Mutating a minibinder against a Vibrionaceae RanBP2-type domain-containing protein

The target was a RanBP2-type domain-containing protein from Vibrionaceae, or possibly one domain of it.

Target sequence: MSTQWIQVYSAANNLEAHSLKGMLESVCIAVRLTGESLGSAVGELPANAVEVGLWVEPECIAQVGRLLQDYEQAEYRDWICTQCNETNEGQFEICWQCGCEKP

Starting binder sequence: GGGGMSESEILDPFLKDIFPMMKEIVMRQMREEREAKSSSKKLKMKISKKQFEKVVKKAARRHGNLKLAKMVDAKMLMKVFPAHMALIMAQ

Modelled complex:
């Protein structure tokens, strides 16, 4: 029985690719990567200049597709803490400087 | 190549140590809020800068190289982590 791997995402760099791979593997979804060995050595370009493909088995496509769609469409806007005026990345629900909650 | 291991060979096991530690922080927070009978309208996935840095440093130490902590970007990991938790909670 042959298994066809299907590409479900193109990551901008190895950090994104391996972060997503680790996430999917933590819930027992096998992931293969392509292009992960082609970074950083090419003409001294930044490591994120070479895209990395994420591939899964066909039975996982629906589950992974929805997760990656939600991940890809998530918008995070920087916010400024009203207590200490620290600028925080939108992914954080509390201020990295003082611990106050996002407004 | 040089240096013994590729970026890909280093990142995979390194991140596999980091995500479970971040998960435990959130699960502990959820348990503590329940025990305190908090009336919070929302359970939020809160990881402070100090907690994140501690997790990354601990993972780097387990891999014998504290410089590995510089390979991870907090913005990227914290973009992935909420999706990771949502997937786990849906199981």
């Amino acid at each position: 029985m042959s298994t066809q791997w299907i590409q479900v995402y193109s990551a901008a760099n190895n950090l994104e690719a391996h972060s997503l791979k680790g996430m999917l593997e933590s819930v027992c979804i096998a992931v293969r990567l392509t292009g992960e060995s082609l970074g950083s050595a090419v003409g001294e370009l930044p490591a994120n200049a070479v895209e990395v493909g994420l591939w899964v088995e066909p039975e996982c496509i629906a589950q992974v597709g929805r997760l990656l769609q939600d991940y890809e469409q998530a918008e995070y806007r920087d916010w400024i803490c009203t207590q200490c005026n620290e600028t925080n990345e939108g992914q954080f629900e509390i201020c990295w400087q003082c611990g106050c909650e996002k407004p | 190549g040089g240096g013994g291991m590729s970026e890909s060979e280093i990142l995979d096991p390194f991140l596999k140590d980091i995500f479970p530690m971040m998960k435990e922080i959130v699960m502990r927070q959820m348990r503590e809020e329940r025990e305190a009978k908090s009336s919070s309208k929302k359970l939020k996935m809160k990881i402070s800068k100090k907690q994140f840095e501690k997790v990354v440093k601990k993972a780097a130490r387990r891999h014998g190289n504290l410089k590995l902590a510089k390979m991870v970007d907090a913005k990227m990991l914290m973009k992935v982590f909420p999706a990771h938790m949502a997937l786990i909670m849906a199981q």

All structures, and all verdicts on whether a mutation helped, harmed or preserved binding, came from computation rather than measurement.

1. The first design carried Phe52→Val in the binder's second helix, where the phenylalanine rested against target Trp96. Computed binding stayed about level, and the starting design was kept. Valine made no steady contact with the target, while binder Pro82 gained one with target Phe92. The contact between the Phe52 and Trp96 rings appeared dispensable.

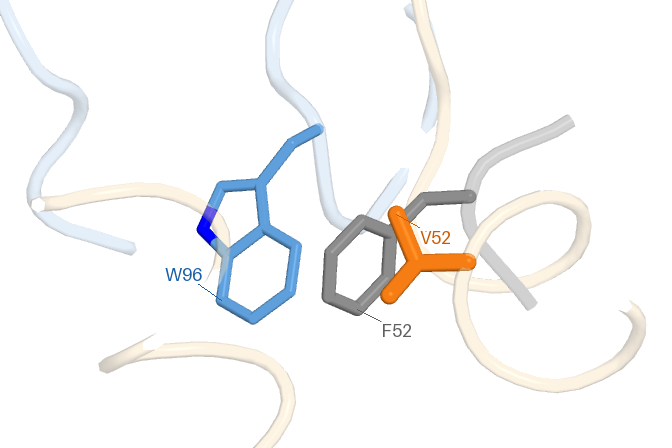
Phe52→Val is shown near target Trp96, with the old side chain gray, the new one orange and the target residue blue. Dashes in these pictures mark polar contacts in a single prediction; a bond that most other predictions lack is treated as absent in the text.

2. Lys49→Leu replaced another second-helix residue that lay against target Trp96. Predicted affinity fell sharply relative to the starting design, and the mutation was dropped. The binder could not be placed reliably, leaving its new contacts unknown. Lysine can lay its long, flexible chain along an aromatic ring while keeping its charge in water, which a shorter, branched leucine may have been unable to mimic.

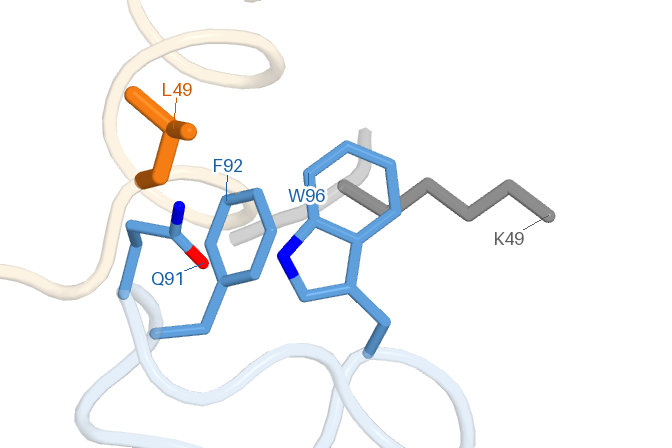
Lys49→Leu is overlaid on the earlier design's pose, beside target Gln91, Phe92 and Trp96.

3. Lys79→Ile/Val80→Leu altered the fourth helix, where Lys79 touched target Tyr71 and Val80 sat among target Ser19, Leu20, Met23 and Tyr71. The modelled interaction got much weaker, so the starting design remained the best so far. No trustworthy bound structure emerged. Leucine may have crowded the valine's site, or isoleucine may have lacked lysine's reach, but the two effects could not be separated.

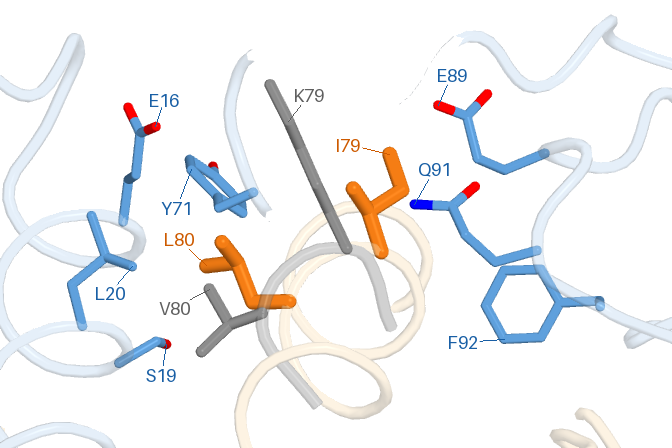
Lys79→Ile/Val80→Leu is shown with target residues including Ser19, Leu20 and Tyr71.

4. Pro82→Lys changed a fourth-helix residue that only grazed target Tyr76. Predicted affinity rose, making this the best design so far. Lys82 packed against target Tyr76, hydrogen-bonded to the backbone of Gln91 and formed a salt bridge with Glu93. Binder Lys49 and Phe52 also picked up target Phe92, with Phe52 leaving Trp96. A long, positive side chain probably suited this acidic target loop, and removing a proline may also have steadied the helix.

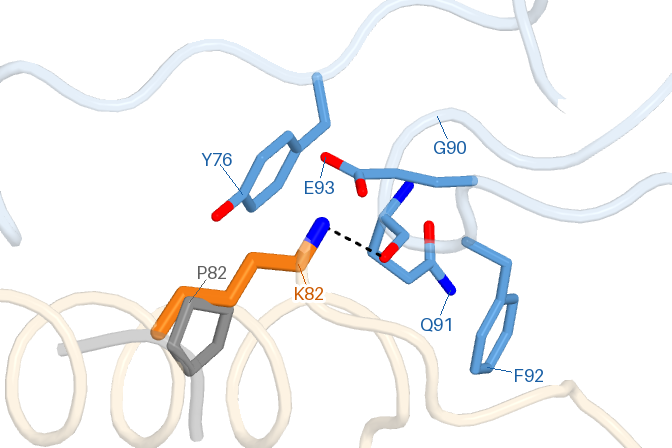
Pro82→Lys is shown beside target Tyr76 and the stretch from Gly90 to Glu93.

5. With Lys82 carried forward, Lys46→Arg changed a binder loop residue that brushed target Ile94 and Glu101. The mutation was predicted to leave binding much as it was, and was not kept. Arginine made only glancing contact with target Glu93, so one loosely engaged positive side chain seemed to have replaced another.

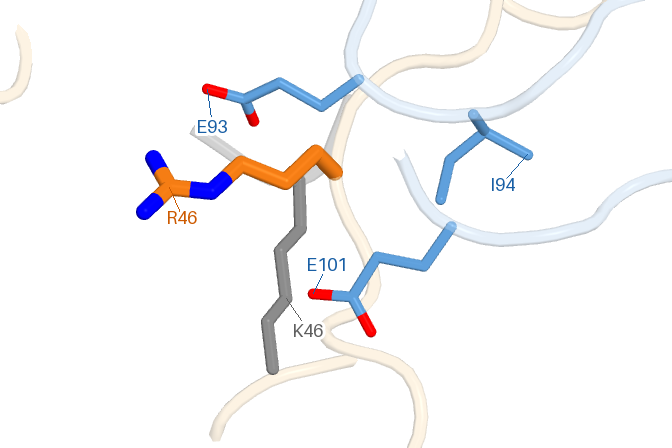
Lys46→Arg appears with target Glu93, Ile94 and Glu101.

6. Phe52→Val was made in the Lys82 design, where the phenylalanine now leaned on target Phe92. Computed binding hardly moved, and Phe52 stayed. Valine only skimmed Phe92, while contacts elsewhere were traded: binder Lys46 gained target Ile94, and binder Phe19 lost target Gly22 and Met23. Again, the ring at position 52 appeared to add little.

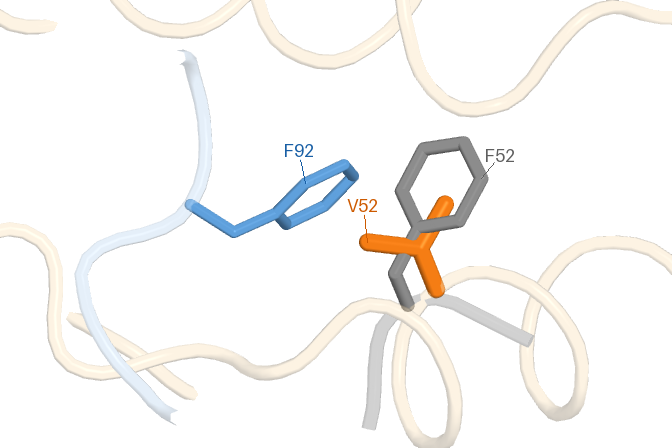
Phe52→Val is shown next to target Phe92.

7. Lys79→Arg replaced a lysine that lay along target Tyr71, Glu72, Ala74 and Tyr76 and hydrogen-bonded to the Tyr71 backbone. The modelled interaction was about as strong as in the best design so far, which kept its place. Arginine preserved the hydrogen bond and all of that packing except with Glu72, probably because it too is long, flexible and positive.

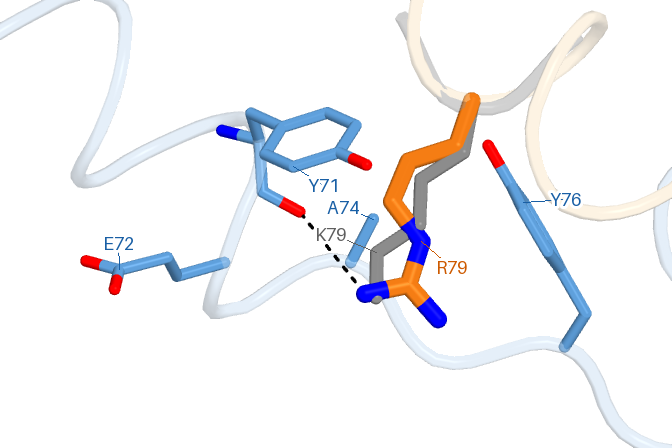
Lys79→Arg is shown among target Tyr71, Glu72, Ala74 and Tyr76.

8. Lys82→Arg exchanged the lysine that reached target Tyr76, the Gln91 backbone and Glu93. Predicted affinity held steady, and lysine was retained. Arginine kept the Tyr76 contact and the Glu93 salt bridge, and packed against Gln91 without the hydrogen bond. This suggested that reach and charge mattered more than that particular bond.

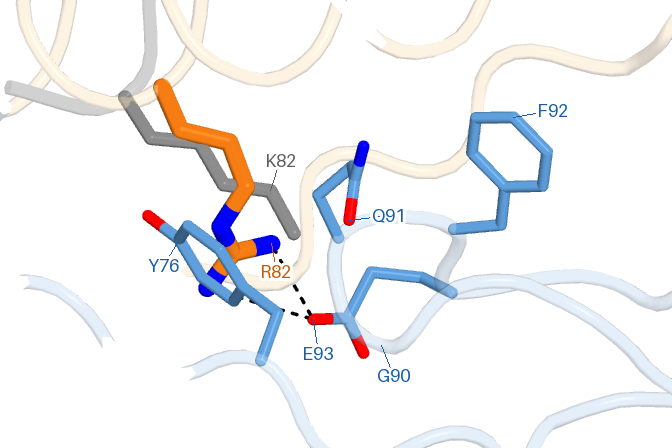
Lys82→Arg appears with target residues including Tyr76, Gln91 and Glu93.

9. Leu77→Tyr altered a fourth-helix residue in marginal contact with target Ser19. Computed binding went up, and this became the best design so far. Tyrosine was no more engaged with Ser19, so its own contacts did not explain the gain. Among several shifts elsewhere, binder Asp12 gained a hydrogen bond to target His18 and binder Ala74 met target Phe92. The larger side chain may have adjusted how the binder's helices sat together.

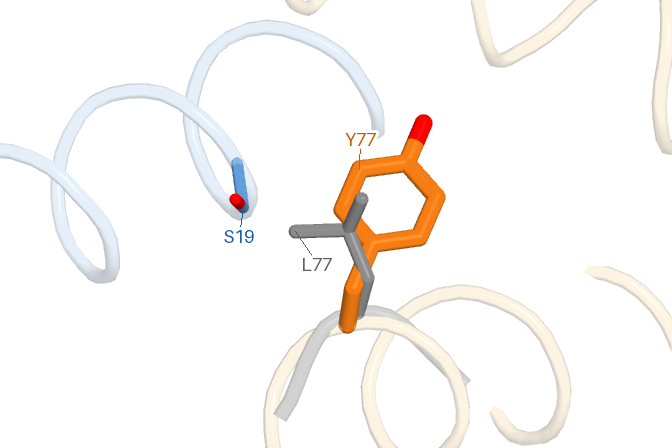
Leu77→Tyr is shown near target Ser19.

10. On the design carrying Tyr77 and Lys82 came Lys79→Thr/Val80→Met. The lysine had touched target Tyr71, Ala74 and Tyr76, and the valine target Ser19, Leu20, Met23 and Tyr71. This design was expected to be a far weaker binder and was discarded. Its position on the target was uncertain. Threonine is short and favors helices less, while methionine needs more room than valine, so either or both could have been responsible.

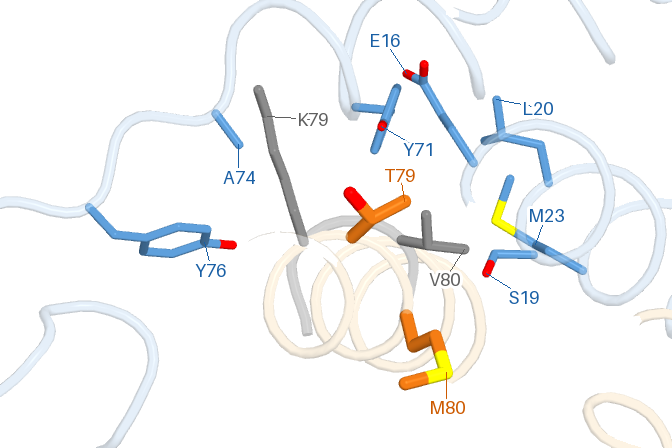
Lys79→Thr/Val80→Met is overlaid on the earlier design's pose, with target residues including Leu20, Met23, Tyr71 and Tyr76.

11. Val80→Glu changed only the valine nestled among target Ser19, Leu20, Met23 and Tyr71. Computed binding went down steeply, and valine stayed. There was no dependable complex to inspect, but the likely cost was stripping water from a charged carboxylate to fit it into a largely nonpolar site between target helices.

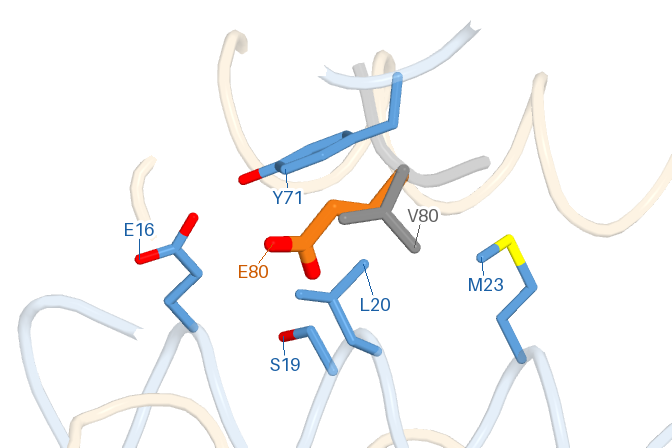
Val80→Glu is superimposed on the earlier design's pose, among target Glu16, Ser19, Leu20, Met23 and Tyr71.

12. Lys79→Tyr changed only the lysine lying across target Tyr71, Ala74 and Tyr76. It was predicted to weaken binding greatly and was not carried forward. No convincing bound arrangement was found. Since arginine had been tolerated, a rigid, neutral ring probably lacked the flexibility or positive charge that suited this site.

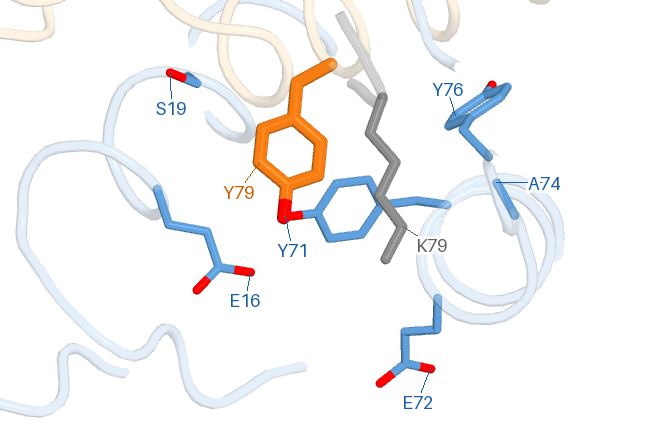
Lys79→Tyr is laid onto the earlier design's pose, with target residues including Tyr71, Ala74 and Tyr76.

13. Tyr77→Phe removed the hydroxyl from the residue that lightly touched target Ser19. Predicted affinity was essentially unchanged, so Tyr77 remained. Phenylalanine touched Ser19 just as lightly, and binder Phe19 gained a contact with that serine. The earlier benefit at position 77 therefore seemed to come from the aromatic ring.

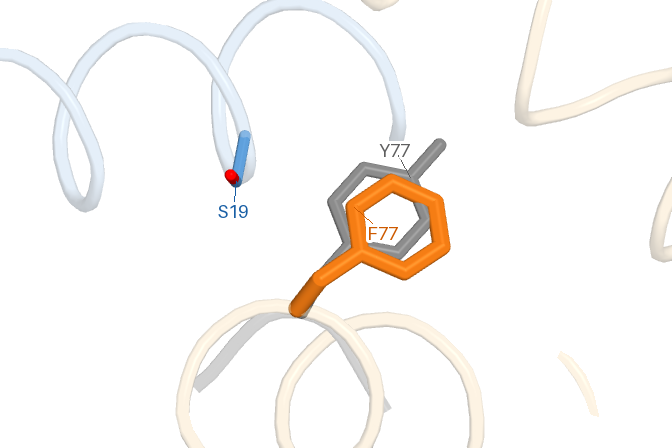
Tyr77→Phe is shown near target Ser19.

14. Glu35→Ala/Lys46→Arg changed a first-helix glutamate with no steady target contact and the loop lysine, which by now formed a salt bridge with target Glu101. The modelled interaction got stronger, and both mutations entered the best design so far. Arg46 kept the salt bridge and packed against target Ile94, binder Ile47 gained target Phe92, and Ala35 stayed out of contact. The loop may have settled better, but neither mutation could take the credit, since Lys46→Arg alone had made little difference in an earlier design and Glu35→Ala was not tried alone.

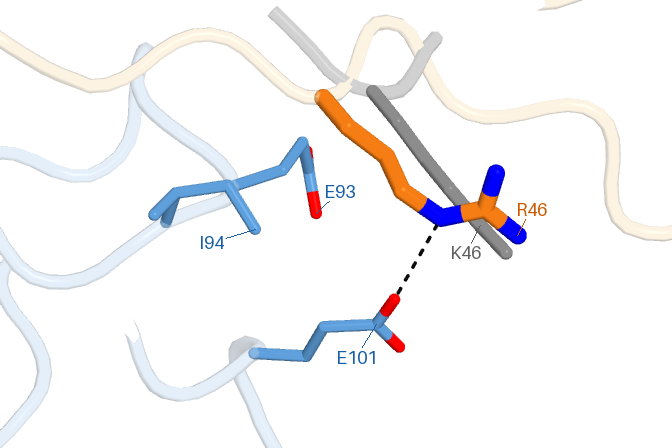
Lys46→Arg is shown with target Glu93, Ile94 and Glu101.

15. Ser38→Lys changed a binder loop residue that had no lasting contact with the target. It was predicted to strengthen binding and was added to the best design so far. Lysine made no lasting contact either, and the interface offered no explanation. One possibility was longer-range attraction between the added positive charge and the negatively charged target.

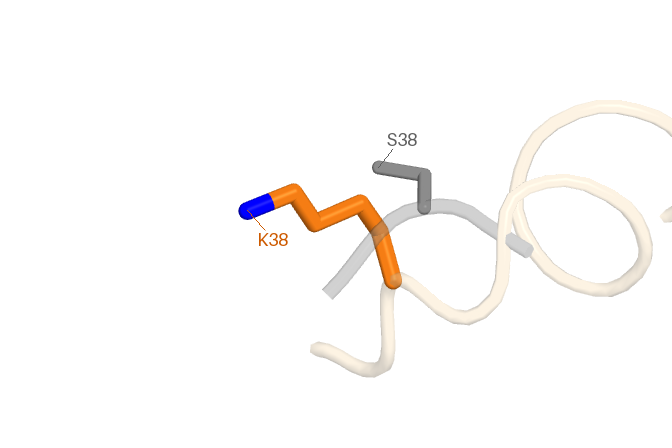
Ser38→Lys is shown with no target residue close enough to draw.

16. Ile47→Pro/Ala83→Ser altered a loop isoleucine, which packed against target Phe92 and shared a backbone hydrogen bond with target Glu93, and a fourth-helix alanine resting on target Tyr71. Predicted affinity fell, and neither mutation was kept. Pro47 lost the hydrogen bond and scarcely reached Phe92, while Ser83 still touched Tyr71. Binder Ser48 and Lys49 also lost their packing against target Ile94 and Glu89, respectively. Proline has no backbone NH and may have disrupted the loop's pairing with the target, although a cost from the more polar serine could not be excluded.

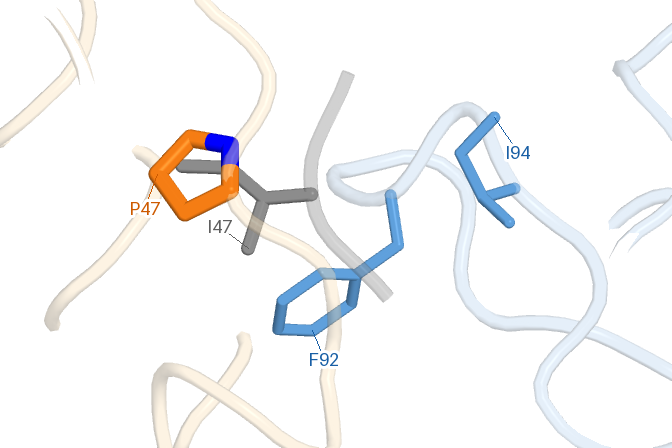
Ile47→Pro appears beside target Phe92 and Ile94.

The best design overall was design 15, carrying Glu35→Ala/Ser38→Lys/Lys46→Arg/Leu77→Tyr/Pro82→Lys. It was expected to be a much stronger binder than the starting design, and its interface was modelled with confidence.

Final binder sequence: GGGGMSESEILDPFLKDIFPMMKEIVMRQMREERAAKKSSKKLKMRISKKQFEKVVKKAARRHGNLKLAKMVDAKMYMKVFKAHMALIMAQ

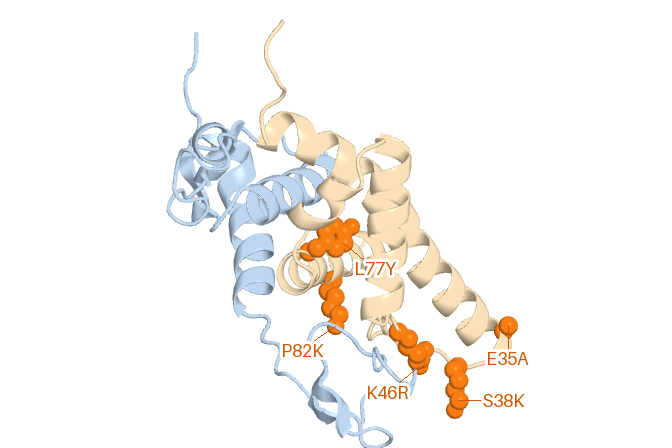
The whole final complex is shown with the target pale blue, the binder pale orange and the side chains that differ from the start as orange spheres.

For this target, the predictions favored an interface centered on the binder's fourth helix. Position 80 suited a small nonpolar side chain, valine, against target Ser19, Leu20 and Tyr71. Positions 79 and 82 suited long, positive side chains, either lysine or arginine, with 79 lying along target Tyr71 and Tyr76 and 82 reaching target Glu93. An aromatic residue was preferred over leucine at 77, although it hardly met the target.

The favored design also laid binder residues 46 to 49 along a target loop, with Arg46 and Lys49 forming salt bridges to target Glu101 and Glu89, and Ile47 packing against target Phe92 while pairing with the Glu93 backbone. Position 52 accepted valine as readily as phenylalanine, and extra positive charge outside the interface appeared helpful. The predictions argued most directly against glutamate at 80, tyrosine at 79 and leucine at 49. On the less certain evidence of paired mutations, they also discouraged larger side chains at 80, short branched ones at 79, and proline at 47 together with serine at 83.